Client: The target is the methylated-DNA-[protein]-cysteine S-methyltransferase DNA binding domain-containing protein from Alteromonadales.

Target sequence: MIKHVESLSETDKLTPAERIWHTVRLIPPGKVAAYGKIADLAGLPGRARYVGYCLRNLPDSLTLPWHRVLLSSGQIAFKAGTPQAIRQQALLENEHVRVSNNRVNLTEFGWQPSLDVLLHELVF

Starting nanobody sequence: EVQLVESGGGLVQPGGSLTLSCAASGSTSSIKDMAWYRQAPGKKRELVAGILKIGYAAYMDSVKGRFTISRDNAKNSVYLQMNSLRAEDTAVYYCAAVTGTSGRKVNKLIYWGQGTLVTVSS

Here is the predicted structure of the unmutated complex.
Amino acid sequence: MIKHVESLSETDKLTPAERIWHTVRLIPPGKVAAYGKIADLAGLPGRARYVGYCLRNLPDSLTLPWHRVLLSSGQIAFKAGTPQAIRQQALLENEHVRVSNNRVNLTEFGWQPSLDVLLHELVF
Amino acid sequence: EVQLVESGGGLVQPGGSLTLSCAASGSTSSIKDMAWYRQAPGKKRELVAGILKIGYAAYMDSVKGRFTISRDNAKNSVYLQMNSLRAEDTAVYYCAAVTGTSGRKVNKLIYWGQGTLVTVSS
């Protein structure tokens, strides 16, 4: 007889910012995601600008792959030619993500969370 | 306090199709994600497909392109369209719902239905 209910986990509730940080941490090397997709996966639909805020205001103790987050067009949010855009491009290219004209092809490099990640890591 | 009731199982020939349905009742506002699992005799239960409240879906590799999960949040229901069925898809299929709670601690629970048998045989 299968049990009707089972415990998957017991954790502290995450704040909206912590949901975003957790979600961004899950993007694998070589993959990227738009700000709006991160907001959606973090249970905060419509909050793409808030994702940007959270990434700009990371606690000093926290290291995240912020470089894997792009505009919905696939464009790097920093203006082309700025030091920040150049650094983000370099980080992406080190992970074999092709960047052309400050833009990444989201069809080719877009993150599609695995079944395990969706059911175990992205339940907010 | 969530109950799940599956339906739609049956006997089908290889290459055939079935649609499984699962209706949730009880404390349905706590449901975040829904999923289908299956268990063949003598095998471990395996996760077949899952879908978030916002509609993002994922599948195990062997069913990609053949199975489609969908949900109707207003009806608290999840569906599994199974096409191009194979003998290895024979199993009891279980609906699952993953819940979370508000408050300082989150106790994530998975609720199970009783299962519906799918038999793929010539």

Consultant: All structures and binding effects here are computed predictions, not measurements.

Client: The first trial is I54N+Y111L. The binder's I54, in CDR2, rests against target D40, and its Y111, in CDR3, against target H4 and V5. What happens?

Consultant: The pair is predicted to destabilize the complex, so the start remains the working design. The variant has no reliable placement on the target, and neither swap can be singled out.

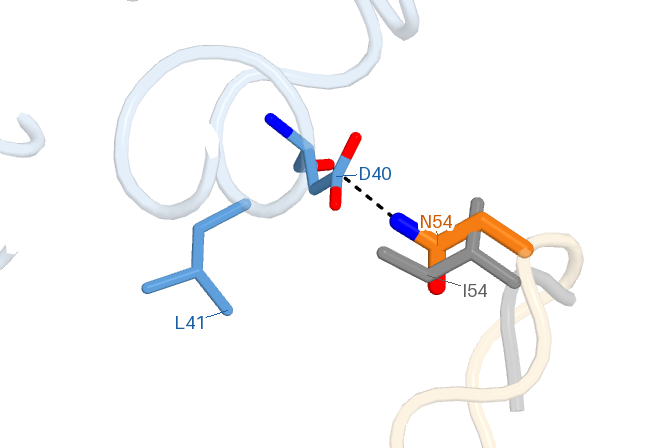
I54N beside target D40 and L41, with the old side chain gray, the new one orange and target residues blue. Each close-up shows one of several predicted models, with close polar atoms joined by dashes; the text counts only contacts that most of the models share.

Client: What about Y111V alone, at that contact with target H4 and V5?

Consultant: The predicted effect is neutral, and the swap is not kept. Valine only grazes both residues, suggesting that the ring's packing contributes little.

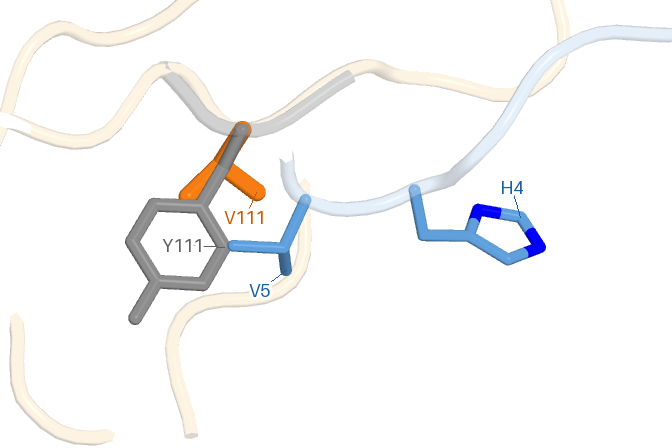
Y111V with target H4 and V5.

Client: Next is Y56M+V98I. Y56, in CDR2, touches target K37 and L41, while V98, in CDR3, touches target L8 and V123.

Consultant: Together they are predicted to stabilize the complex, and both enter the working design. M56 keeps tyrosine's partners and adds target L118, while I98 meets target L8 and L119. Better hydrophobic packing may explain the gain, but this trial cannot say which swap supplies it.

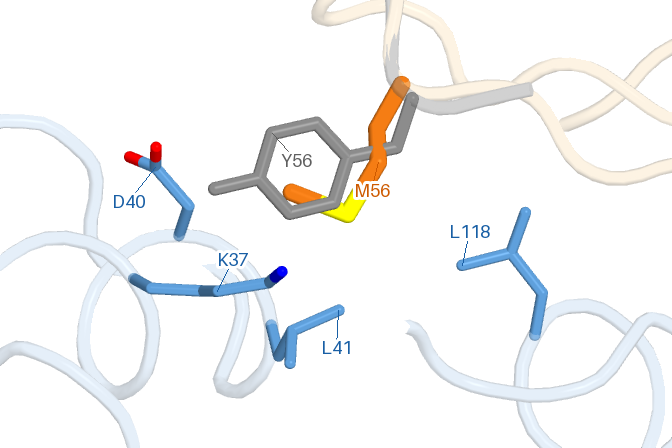
Y56M with target K37, D40, L41 and L118.

Client: And G103W, where a CDR3 glycine just brushes target K13?

Consultant: The predicted effect is strongly negative, so glycine stays. No dependable bound structure emerges; perhaps the loop cannot accommodate so large a side chain.

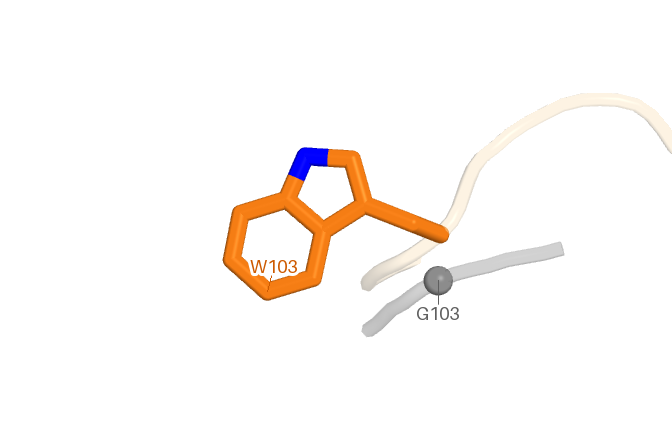
Close-up of the binder's G103W swap.

Client: The binder's K105, in CDR3, lies against target E10 and forms a salt bridge with target D12. How does K105H fare?

Consultant: It is predicted to destabilize the complex and is dropped. Histidine hydrogen-bonds to D12 but is mostly uncharged, so it probably suits this acidic patch less well than lysine.

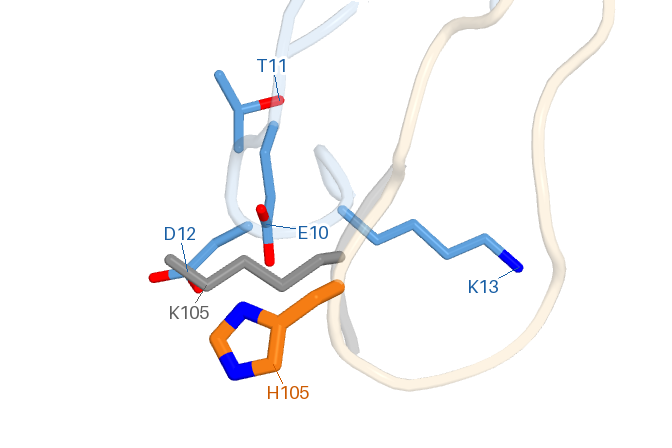
K105H with target E10, T11, D12 and K13.

Client: M56Y restores tyrosine where methionine touches target K37, L41 and L118. What follows?

Consultant: The predicted effect is positive, and Y56 rejoins the working design. It keeps those contacts and adds packing and a hydrogen bond with target D40, a plausible source of the gain. Only V98I now differs from the start, so that swap is favorable by itself.

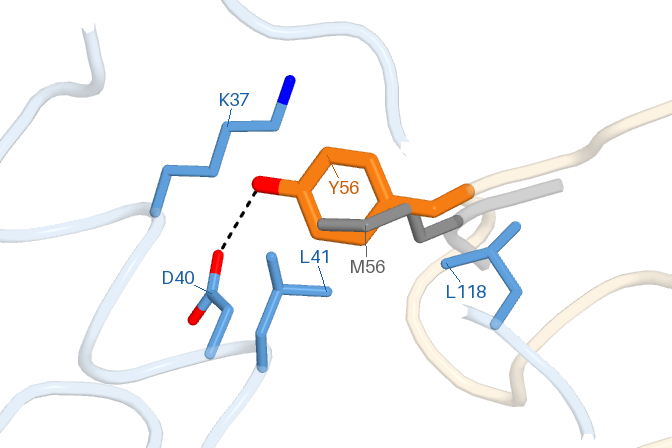
M56Y with target K37, D40, L41 and L118.

Client: What of N107E+I110L, in CDR3? N107 touches target E10, and I110 meets target E6 through packing and backbone hydrogen bonding.

Consultant: Predicted stability hardly moves, and neither is kept. E107 puts a negative charge near target E10, while L110 preserves the backbone pairing and adds target L8. Repulsion and packing might cancel, or both might matter little.

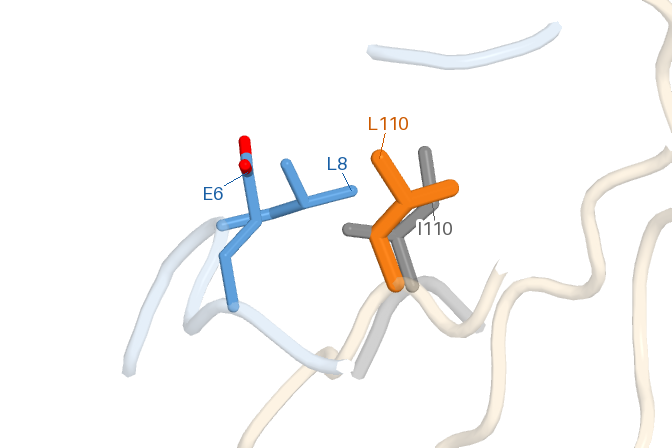
I110L with target E6 and L8.

Client: Then comes D33M, in CDR1, where the aspartate lies against target L119.

Consultant: This is predicted to stabilize the complex greatly, and it joins the working design. M33 sits against target L118. Binder L52 gains target L122, and binder Y56 leaves target K37 and D40 to hydrogen-bond with the backbone of target P113. Burying a charge among leucines is costly, so a flexible nonpolar side chain likely fits much better.

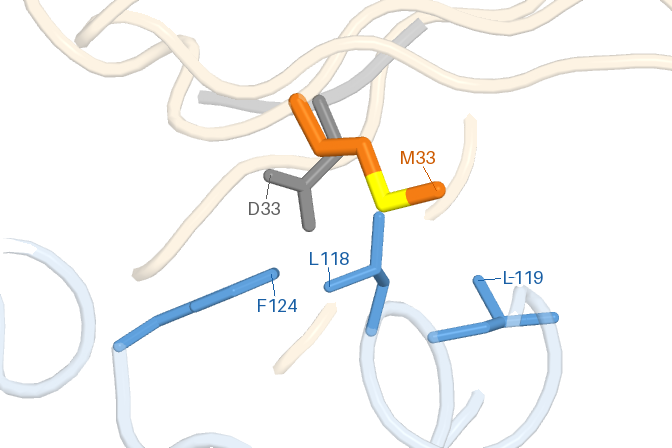
D33M with target L118, L119 and F124.

Client: I54A shortens the side chain touching target D40. Does that matter?

Consultant: The predicted effect is negligible, so I54 stays in the working design. Alanine still reaches D40, and binder L52 picks up target L41, suggesting that bulk at position 54 is dispensable.

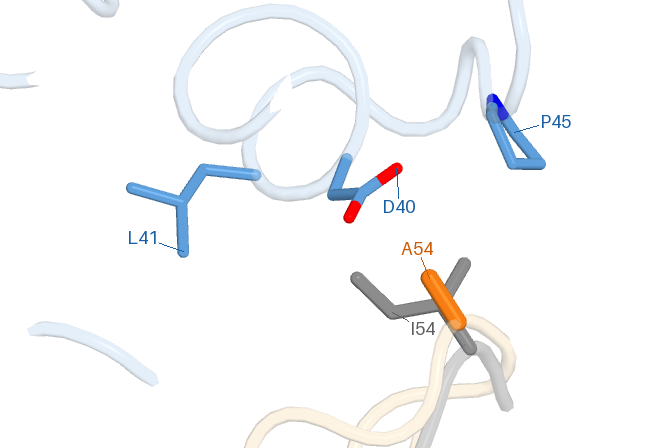
I54A with target D40, L41 and P45.

Client: How about G103R, at the glycine that skims target K13?

Consultant: The predicted effect is negative, and the swap is discarded. Arginine gains contact with target L14 and a salt bridge to target E18, yet binder L52, I98 and K105 lose packing against target L122, F124 and E10, respectively. Accommodating a large residue here may cost more than its contacts repay.

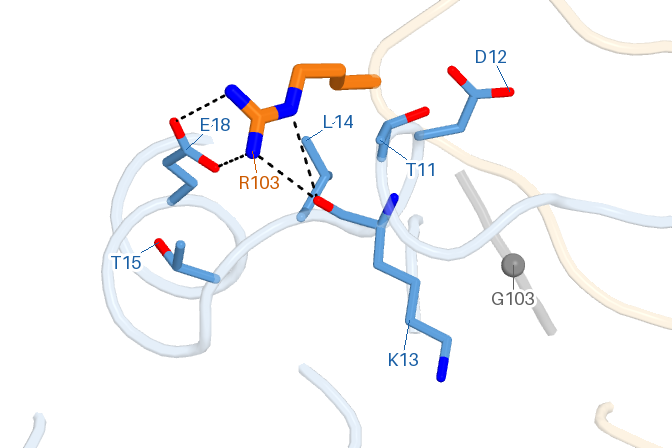
G103R with target K13, L14 and E18, the old binder laid onto the new pose.

Client: In CDR1, K32 leans on target F124. What does K32N do?

Consultant: It is predicted to destabilize the complex, so lysine stays. Asparagine still touches F124, but binder I98 loses target L8 and F124, and binder L52 loses target L122. Lysine's long nonpolar stem may help hold this cluster together.

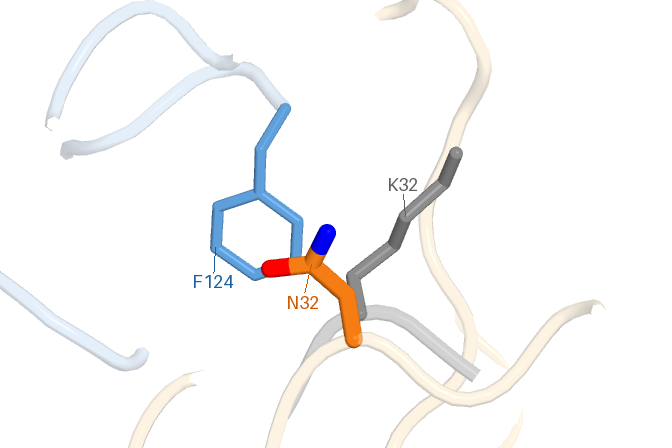
K32N with target F124.

Client: Consider G103D+K108E. G103 is barely in reach of target K13. K108, also in CDR3, pairs backbones with target L8 and S9, touches target L8 and F124, and hydrogen-bonds to the target backbone at L119 and L122.

Consultant: The pair has a negative predicted effect and is set aside. D103 remains marginal to the interface. E108 keeps the backbone pairing and hydrogen-bonds to S9, but loses lysine's other contacts. Glutamate cannot donate hydrogen bonds to backbone carbonyls, which may explain the loss, though this trial does not separate the swaps.

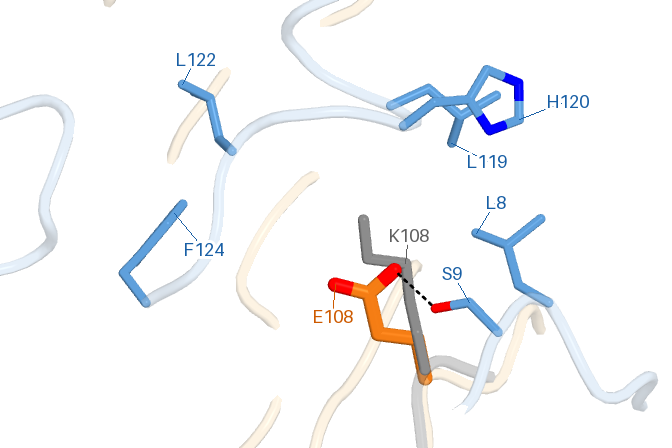
K108E with target L8, S9, L119, L122 and F124.

Client: And N107K+L109Y? In CDR3, N107 contacts target E10, while L109 lies over target V5 and S7.

Consultant: The complex is predicted to be about as stable as before, and neither is adopted. Both new side chains keep the same partners, and a positive charge beside E10 brings no evident benefit in this pairing.

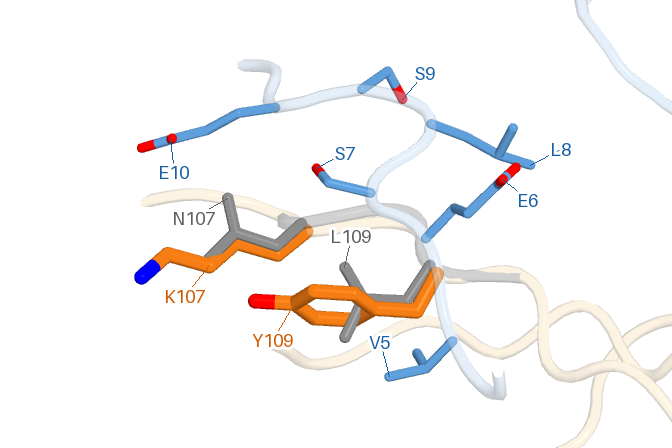
N107K+L109Y with target V5, S7 and E10.

Client: Y56N+A58I changes CDR2. Y56 touches target P113 and L118 and hydrogen-bonds to the P113 backbone; A58 nestles against target L115 and L118.

Consultant: These are predicted to destabilize the complex severely, and both are rejected. The variant cannot be placed with confidence. Losing the ring, crowding position 58, or both could be responsible.

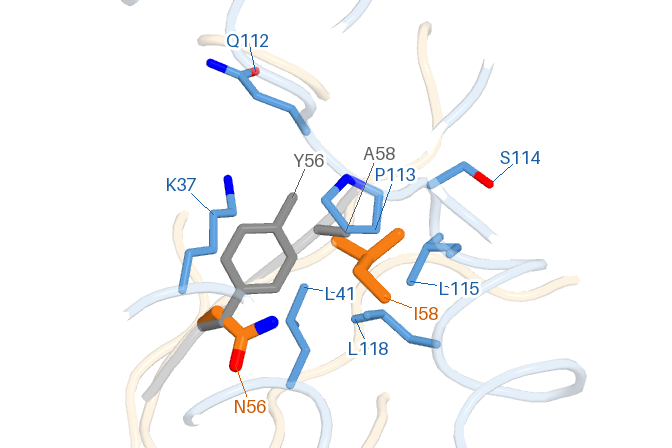
Y56N+A58I laid onto the earlier design's pose, with target P113, L115 and L118.

Client: What about I54A+G100L? I54 touches target D40, and G100, in CDR3, scarcely reaches target F124.

Consultant: The predicted effect is positive, and the working design takes both. A54 retains the D40 contact, while L100 now packs against F124. Since I54A alone is neutral on the same background, the gain probably comes from leucine covering that aromatic ring.

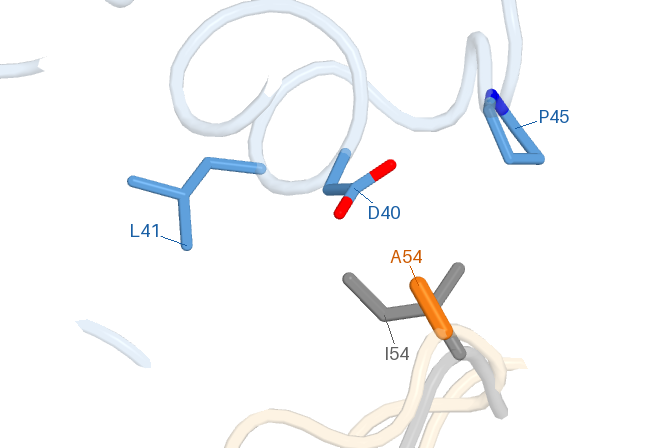
I54A with target D40, L41 and P45.

Client: The backbone of binder G103 now hydrogen-bonds to target K13. What happens with G103D alone?

Consultant: Predicted stability is essentially unchanged, so glycine remains. Aspartate keeps that bond and may be small enough for the loop. This points to K108E as the liability in the earlier pair, although the background differs.

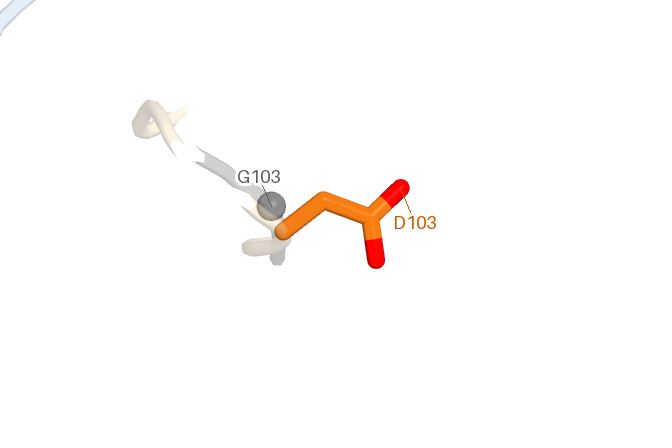
Close-up of the binder's G103D swap.

Client: How does L109R do, replacing the leucine over target V5 and S7?

Consultant: Its predicted effect is neutral, and it is not carried forward. Arginine keeps V5 but loses S7. With tyrosine also tolerated, this position appears permissive.

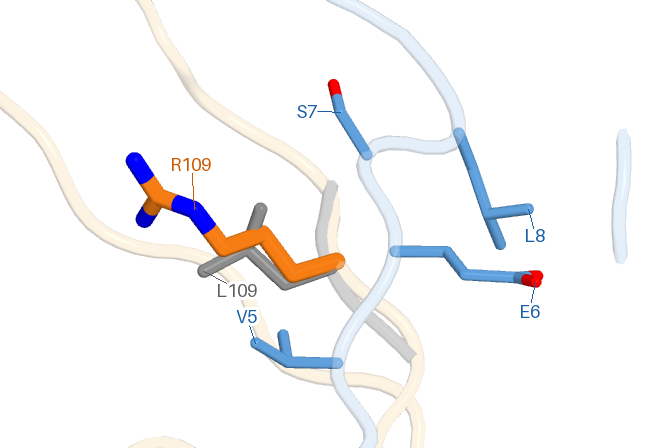
L109R with target V5, E6, S7 and L8.

Client: And A58H, where the alanine now touches target L115?

Consultant: The predicted effect is sharply negative, so alanine stays. Histidine contacts target L115 and L118, but binder Y56 loses its packing with target Q112 and P113 and its hydrogen bond to the P113 backbone. Bulk at 58 seems to dislodge the tyrosine, consistent with the result for the pair containing A58I.

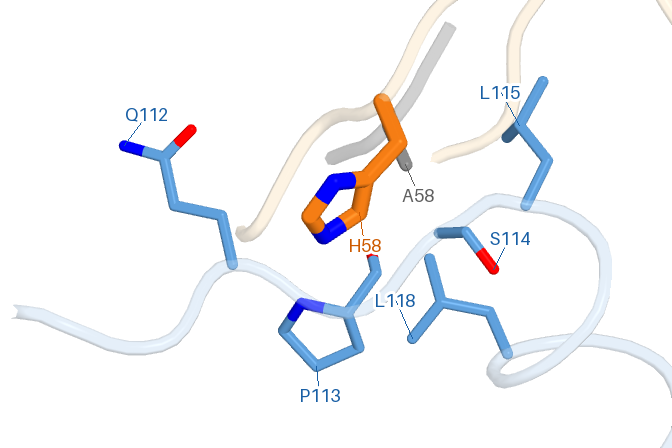
A58H with target Q112, P113, L115 and L118.

Client: Which design ranks best overall?

Consultant: The one carrying D33M+I54A+V98I+G100L. It is predicted to form a far more stable complex than the start, with a confidently modelled interface.

Final sequence: EVQLVESGGGLVQPGGSLTLSCAASGSTSSIKMMAWYRQAPGKKRELVAGILKAGYAAYMDSVKGRFTISRDNAKNSVYLQMNSLRAEDTAVYYCAAITLTSGRKVNKLIYWGQGTLVTVSS

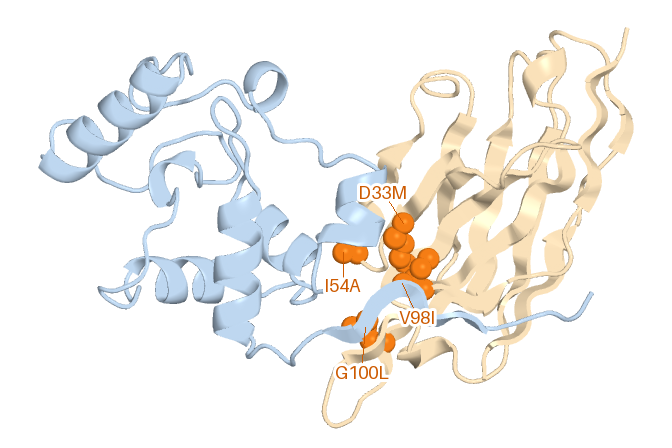
The whole final complex, with the target pale blue, the binder pale orange and side chains that differ from the start as orange spheres.

Client: So what does this target want from a binder?

Consultant: The predictions favor nonpolar side chains against target L115, L118, L119 and F124: methionine at binder position 33 above all, isoleucine at 98 and probably leucine at 100, alongside L47 and L52. They also favor tyrosine at 56, a small alanine at 58 and a long lysine at 32.

Along the target's stretch from H4 to T11, binder V106, K108, I110 and W112 pair backbone to backbone. Lysine is preferred at 105, facing target D12, and probably at 108, reaching the target's L119 backbone. Binder positions 54, 107, 109, 110 and 111 tolerate some variation, though I54N+Y111L is disfavored.

The predictions argue against aspartate at 33, large side chains at 58 or 103, and probably a negative charge at 108.